Edits to a minibinder against low molecular weight phosphotyrosine protein phosphatase

Our target is the low molecular weight phosphotyrosine protein phosphatase from Nematocera.

Target sequence: MCATTERKLRILFVCIGNSCRSPMAEAVMKNLLPGASTWEMDSAAIASWNVGLPPEERCLRILQEHGLDSNHIARQVTKADFYRFDFIFGMDPRNVEDLQRIAPADATAKIELLGRYDSERDNVILDPYFETGDHGFRRCFEQISRSCVGFLRIHGATRLCHAAAAAD

Starting binder sequence: GLPFKIVKIYAKILKILAKIYKFIMKKKKKAEKKYGKKSKLAQFYKSLAKIVFKIYIAVFYSMIEVIDKYIGPAFTSDDFWDYMQ

Computed backbone of the complex, before any changes:
């Protein structure tokens, strides 16, 4: 068994507006990968209302509390995304349904709920936008972090498995 | 037919709502720079943006309902990109 087995993956995180959950997920996943990783991360929106704007202030604030940041500018999902990315993650079931509706018939990307990888089985990352204060964004950060770790355990598994076996 | 025309109208309304939202967000940012984030003017624009966003989401999912109930598979991904860009 080699010391590492790296498979380059291209991952797109999607929510309705690309303002809260999906740019957070992009930032979290980027942080979990080694600096030498060749994986590609991006995020996008199903709808256009936030296109051209940075992430919502609470998203940026929660990222900063964890030593992260984002320079992402909201963009809409494109037809090409369904061929370029290996995985396209919805944050909640409605996002997944919307993605499946708009995907070309011959799309090659796997469309999944990000939360399916949550070790605590809290599978739905609800939109925090209308909640008061930062609590909803902290909840999303925790869910997103668990799901990204769970995803990497499976698909970045050689490195994580070697690290877990050696470091535990 | 009629359901495709209804979806096209929804798409036009969504474009207008997105422009209104972005305009309000520009006003909010200006008010924050000039008077602070907790100023009455900045908070007014923040509240107005939330209202416009709620309307946008309601219109968006009403359009999705028309697509699902009255068009179905005849509404292709190419139709989505044509209407929603």
């Amino acid at each position: 068994m080699c010391a590492t087995t790296e498979r380059k993956l291209r991952i797109l995180f999607v929510c309705i507006g690309n303002s809260c959950r999906s740019p957070m997920a992009e930032a979290v996943m980027k942080n979990l990968l080694p600096g030498a990783s060749t994986w590609e991360m991006d995020s996008a929106a199903i709808a256009s209302w936030n296109v051209g704007l940075p992430p919502e202030e609470r998203c940026l604030r929660i990222l900063q509390e964890h030593g992260l940041d984002s320079n992402h500018i909201a963009r809409q999902v494109t037809k090409a995304d369904f061929y370029r990315f290996d995985f396209i993650f919805g944050m909640d079931p409605r996002n997944v349904e919307d993605l499946q509706r708009i995907a070309p018939a011959d799309a090659t990307a796997k469309i999944e709920l990000l939360g399916r990888y949550d070790s605590e089985r809290d599978n739905v990352i609800l939109d925090p936008y209308f909640e008061t204060g930062d609590h909803g964004f902290r909840r999303c950060f925790e869910q997103i972090s668990r799901s990204c770790v769970g995803f990497l355990r499976i698909h970045g598994a050689t490195r994580l498995c070697h690290a877990a076996a050696a470091a535990d | 037919g009629l359901p495709f025309k209804i979806v096209k109208i929804y798409a036009k309304i969504l474009k207008i709502l997105a422009k209104i939202y972005k305009f309000i967000m520009k006003k909010k940012k200006k008010a924050e720079k000039k008077y602070g984030k907790k100023s009455k003017l900045a908070q007014f624009y923040k509240s107005l943006a939330k209202i416009v966003f709620k309307i946008y989401i309601a219109v968006f999912y009403s359009m999705i309902e028309v697509i699902d109930k009255y068009i179905g598979p005849a509404f292709t991904s190419d139709d989505f990109w044509d209407y929603m860009q």

Every structure here, and every gain, loss or lack of change in binding, is a computed estimate rather than a measurement.

(1) We begin with Asp68→Tyr in the binder's second helix, where the aspartate forms a salt bridge with the target's Arg101. The edit is predicted to impair binding severely. The candidate cannot be placed reliably on the target, so we have no new contacts to inspect. A charge pair is gone, but the trouble may instead be fitting a bulky ring here. The starting sequence remains our working design.

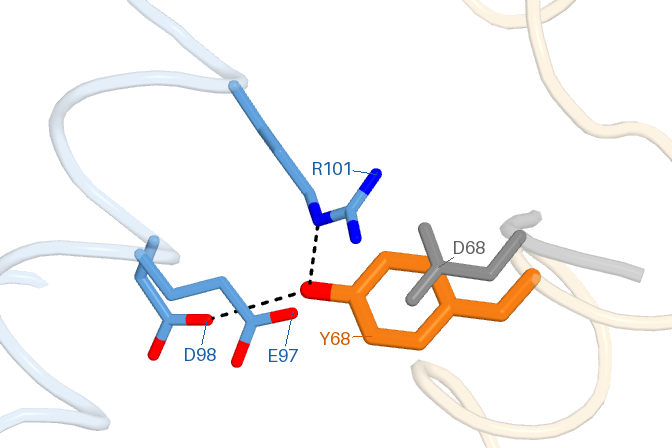
Asp68→Tyr, with the old side chain in gray, the new one in orange and target residues Glu97, Asp98 and Arg101 in blue. Throughout, dashed lines are the polar contacts of just the one model drawn; the text goes by what most predictions agree on, which may be fewer bonds.

(2) This candidate combines Tyr61→Phe in the second helix with Phe80→Gln in the third. Tyr61 lies against the target's Arg94 and Asp98, hydrogen bonding to the latter, while Phe80 rests on the target's Ile102. Predicted binding is greatly reduced, and no dependable arrangement of the complex emerges. Losing the hydroxyl, losing a nonpolar partner for Ile102, or both could be responsible. We keep neither edit.

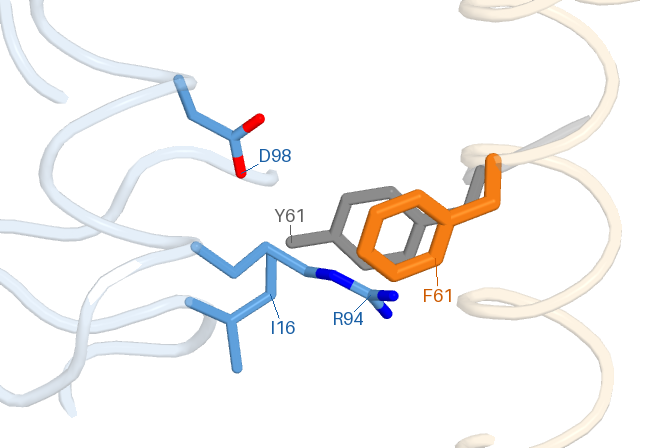
Tyr61→Phe, overlaid on the working design's pose, with target residues Ile16, Arg94 and Asp98.

(3) Now take Trp81→Phe in the third helix. The tryptophan touches the target's Val77, Thr78, Lys79, Phe82 and Ile102. This edit is predicted to improve binding greatly. The smaller ring keeps only Val77, Thr78 and Lys79, while the binder's Ser77 trades its packing against Ile102 for a hydrogen bond to that residue's backbone and a contact with the target's Pro104. Perhaps less bulk lets the helix settle more comfortably. The candidate becomes the working design.

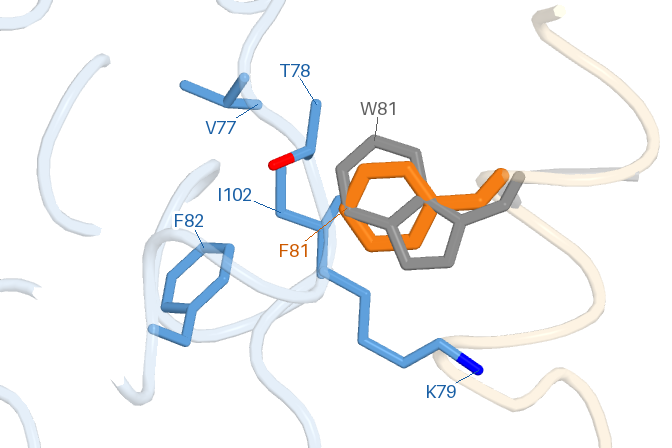
Trp81→Phe beside target residues Val77, Thr78, Lys79, Phe82 and Ile102.

(4) Next come Lys22→Tyr in the first helix and Met84→Gln in the third. Lys22 leans on the target's Val51 and hydrogen bonds to its backbone; Met84 only grazes the target's Gln76. The pair is predicted to be strongly deleterious. Tyr22 lies against the target's Gly52 and Leu53, and Gln84 gains packing and a hydrogen bond with Gln76. The lost backbone bond may outweigh these gains, though we cannot separate the edits. Both are dropped.

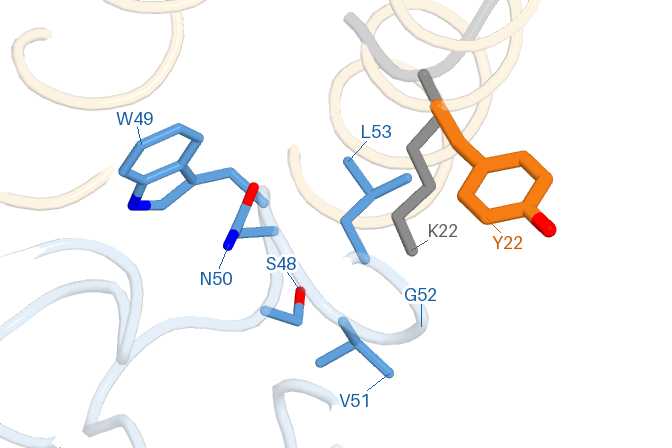
Lys22→Tyr along the target stretch from Ser48 to Leu53.

(5) Ile64→Thr changes a second-helix residue that sits against the target's Arg101. Predicted binding is essentially unchanged. Threonine reaches the same arginine, which suggests that a smaller, more polar side chain can supply this contact. The working design retains Ile64.

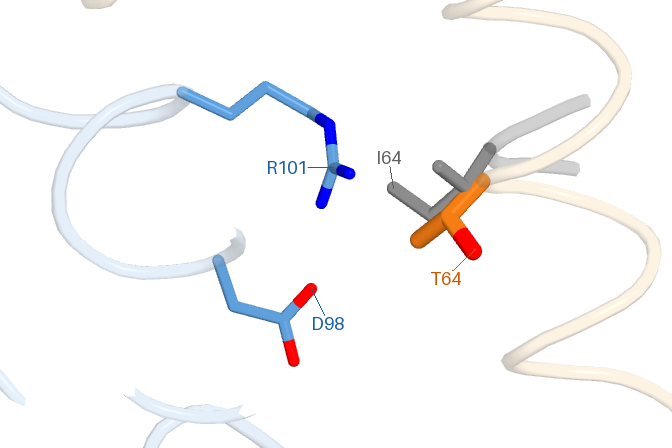
Ile64→Thr near target residues Asp98 and Arg101.

(6) Here we pair Phe53→Arg in the second helix with Phe80→Trp in the third. Phe53 sits among the target's aromatic Trp49, Tyr129 and Phe130, and Phe80 touches its Ile102. Together, the edits are predicted to be beneficial. Arg53 keeps the aromatic neighbors and adds a hydrogen bond to the target's Ser19 and a salt bridge to its Asp127, while Trp80 stays on Ile102. Elsewhere, binder Lys22 bonds to the backbone of target Ser48, binder Lys46 pairs with target Glu57, and binder Phe81 loses touch with target Val77. Arginine plausibly suits this site because its flat, charged end can lie against rings while reaching polar partners, although the credit belongs to the pair. Both edits enter the working design.

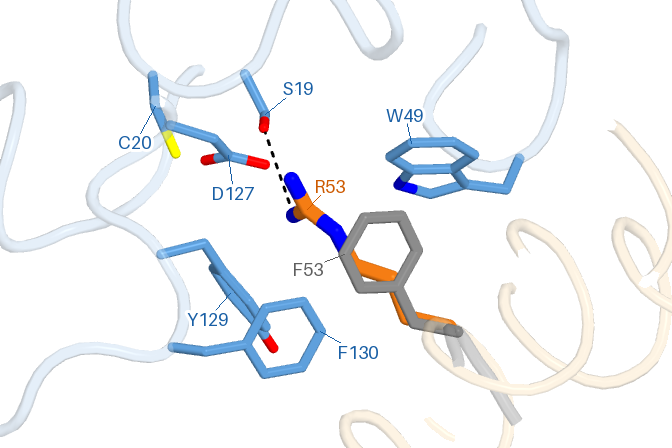
Phe53→Arg among target residues Ser19, Cys20, Trp49, Asp127, Tyr129 and Phe130.

(7) Consider two neighbors in the third helix, Trp80→Ile and Phe81→Gln. Trp80 contacts the target's Ile102, and Phe81 its Thr78 and Lys79. For this candidate, predicted binding is sharply reduced. Ile80 still meets Ile102 and also reaches the target's Arg101, but Gln81 only skims the surface, and the binder's Gln85 loses its hydrogen bond to the backbone of target Val77. Lost ring packing at binder position 81 is a likely contributor, though either edit could matter. We keep both aromatic residues.

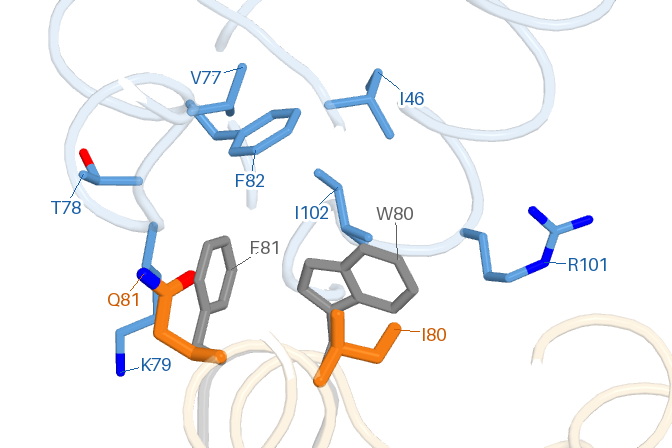
Trp80→Ile and Phe81→Gln, with target residues including Val77, Thr78, Lys79, Arg101 and Ile102.

(8) Arg53→Glu reverses a charge in the second helix, where the arginine bonds to the target's Ser19 and Asp127 and lies against its Trp49, Tyr129 and Phe130. The reversal is predicted to impair binding greatly. Glutamate touches Trp49 and Tyr129 and hydrogen bonds to the tyrosine, but loses the other partners. The links from binder Lys22 to target Ser48 and from binder Lys46 to target Glu57 also disappear. A negative charge is probably unwelcome near Asp127, and Arg53 stays.

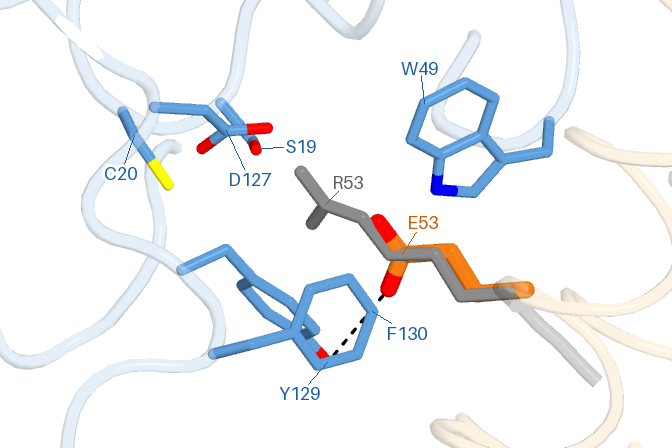
Arg53→Glu with target residues Ser19, Cys20, Trp49, Asp127, Tyr129 and Phe130.

(9) In the third helix, Ser77→Thr adds a methyl group to a residue that hydrogen bonds to the backbone of the target's Ile102 and touches its Pro104. The edit is predicted to be neutral. Threonine keeps those interactions, nestles against the target's Lys79, Ile102 and Ala103, and bonds to the Ala103 backbone; binder Phe81 also regains target Val77. The contacts do not explain why there is no gain. We continue with serine.

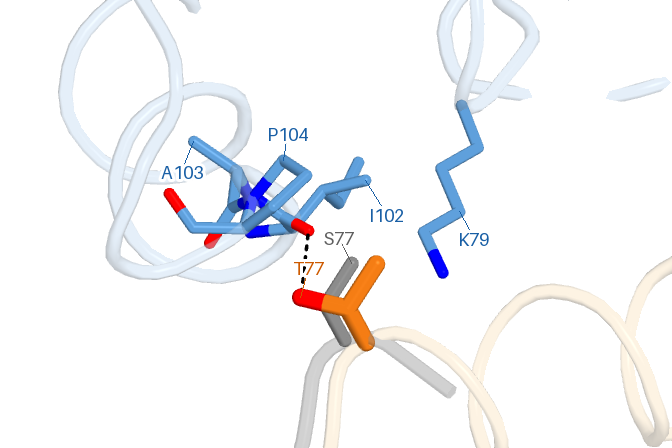
Ser77→Thr beside target residues Lys79, Ile102, Ala103 and Pro104.

(10) This candidate carries Arg53→Ile and Tyr61→Arg, both in the second helix. Arg53 engages the target's aromatic cluster, Ser19 and Asp127; Tyr61 touches the target's Ile16 and Arg94 and hydrogen bonds to its Asp98. Predicted binding is about the same. Ile53 keeps the aromatic contacts without the polar ones, Arg61 lies against the like-charged Arg94, and binder Ala18 picks up target Ser48. Nonpolar packing may do much of the work at binder position 53, but the contacts do not show why these losses cost so little. Neither edit is carried forward.

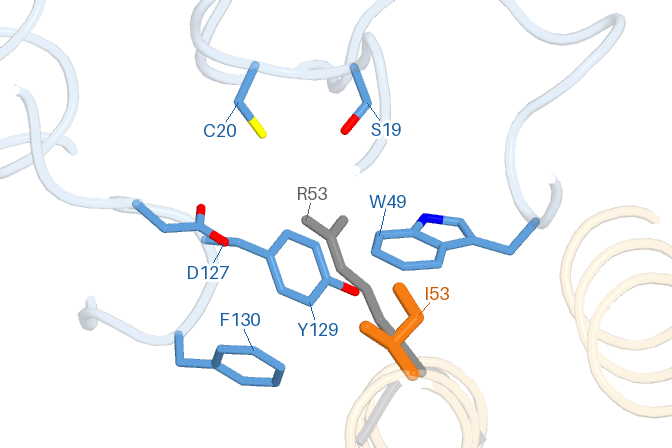
Arg53→Ile amid target residues Ser19, Cys20, Trp49, Asp127, Tyr129 and Phe130.

(11) Staying in the second helix, we have Ile57→Glu and Ile64→Val. Ile57 rests against the target's Trp49 and Phe130, and Ile64 against its Arg101. The combination is predicted to be neutral. The new glutamate still touches Trp49, though it comes near the target's negatively charged Asp127, and the valine hardly reaches Arg101. Both positions seem fairly tolerant, at least in this pairing. The working design keeps both isoleucines.

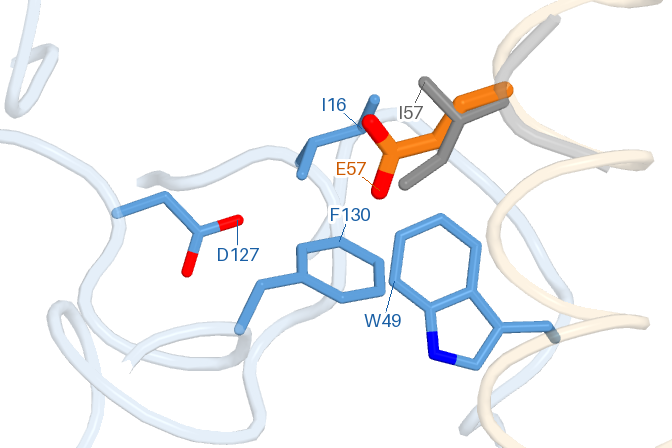
Ile57→Glu near target residues Ile16, Trp49, Asp127 and Phe130.

(12) Tyr56→Glu and Phe60→Gly lie a turn apart on the second helix. Tyr56 contacts the target's Ala47 and Trp49 and hydrogen bonds to both the backbone and side chain of its Ser48. Phe60 covers the target's Ile16, Ile46 and Ala47. These edits are predicted to be highly deleterious. Glu56 retains only Trp49, which Gly60 scarcely brushes. The binder shifts, its Ala18 and Tyr21 leave Trp49, and its Lys22 loses the bond to Ser48. The two rings probably help seat the binder, and glycine may also weaken the helix. We discard the pair.

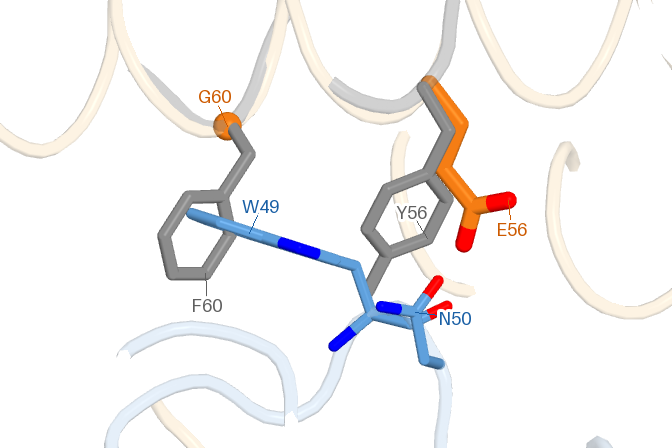
Tyr56→Glu and Phe60→Gly, with the earlier binder overlaid on the new pose, beside target residues Trp49 and Asn50.

(13) With Ile64→Met, we return to the second-helix residue that leans on the target's Arg101. The candidate leaves predicted binding effectively unchanged. Methionine makes the same contact, so, taken with threonine and valine, it suggests that the exact shape matters little here. Ile64 remains.

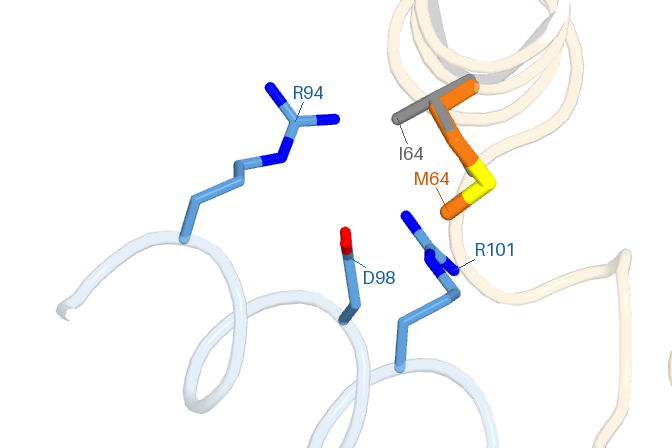
Ile64→Met with target residues Arg94, Asp98 and Arg101.

(14) Asp68→Gln replaces the second helix's salt-bridge partner for the target's Arg101 with an uncharged amide. The effect on binding is predicted to be neutral. Glutamine lies against Arg101, and binder Trp80 gains target Ile46, while binder Ile64 leaves Arg101 and binder Tyr61 loses its hydrogen bond to target Asp98. The salt bridge thus appears dispensable, making bulk or shape the likelier problem with tyrosine in candidate 1. We retain Asp68.

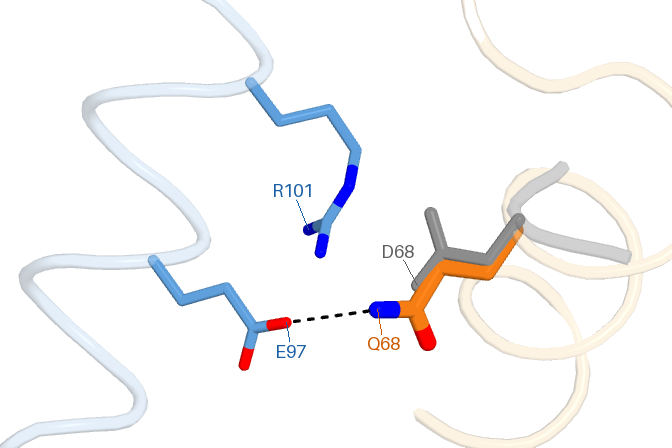
Asp68→Gln beside target residues Glu97 and Arg101.

(15) Now take Arg53→Val with Tyr61→Ile in the second helix. Arg53 meets the target's Ser19, Asp127 and aromatic cluster, and Tyr61 meets its Ile16, Arg94 and Asp98. Predicted binding is greatly reduced. No trustworthy placement of the binder is found, so any explanation is tentative. Compared with candidate 10, both positions have shorter side chains, which may fail to span the interface together. Neither edit is kept.

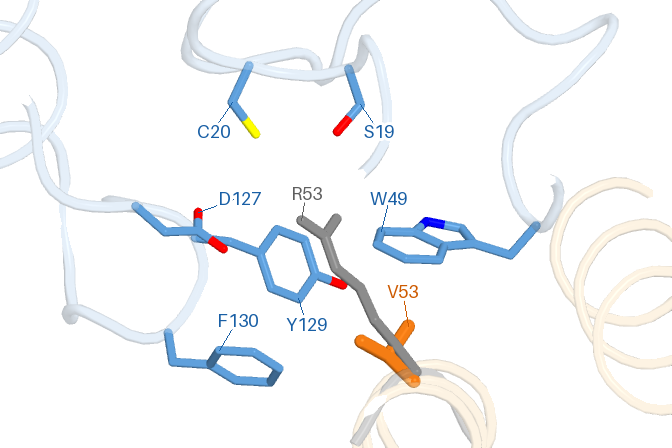
Arg53→Val, overlaid on the working design's pose, with target residues including Ser19, Trp49, Asp127, Tyr129 and Phe130.

The best design overall is candidate 6, which carries Phe53→Arg, Phe80→Trp and Trp81→Phe. Its predicted binding is greatly improved over the start, and its interface is modelled with confidence.

Final binder sequence: GLPFKIVKIYAKILKILAKIYKFIMKKKKKAEKKYGKKSKLAQFYKSLAKIVRKIYIAVFYSMIEVIDKYIGPAFTSDDWFDYMQ

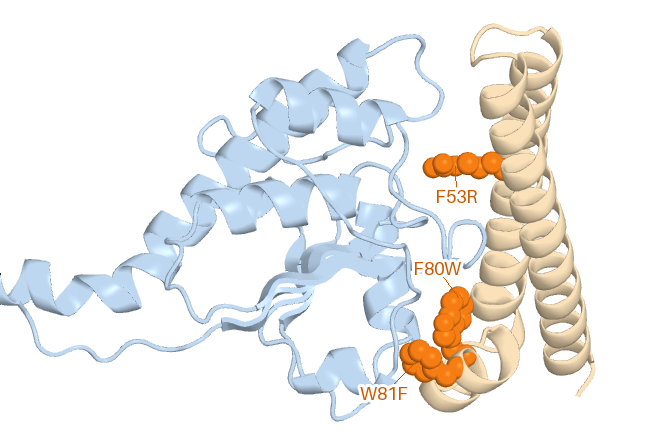
The whole final complex, with the target in pale blue, the binder in pale orange and side chains that differ from the start as orange spheres.

So what does this target want? The predictions favor a second helix that fits closely against the target's Trp49 and the surrounding loops. They favor aromatic Tyr56 and Phe60 on the binder, though these are tested only together. At binder position 53, they favor a side chain that covers the target's Trp49, Tyr129 and Phe130, with arginine also reaching Ser19 and Asp127. Tyrosine serves at binder position 61, where arginine is tolerated alongside Ile53.

On the other helices, the predictions favor binder Lys22 against the target backbone at Ser48 and Val51, and an aromatic residue at binder position 80 against target Ile102, both on evidence from paired edits. The clearest single preference is for phenylalanine over tryptophan at binder position 81, beside the target's Thr78 and Lys79.

In the binder, the predictions argue against glutamate at 53 and tyrosine at 68, against short branched residues at 53 and 61 together, and against stripping the rings from 56 and 60 or from 80 and 81. Positions 57, 64 and 77 accept the edits tried, and 68 accepts glutamine. As threonine at 77 shows, extra contacts alone need not improve predicted binding.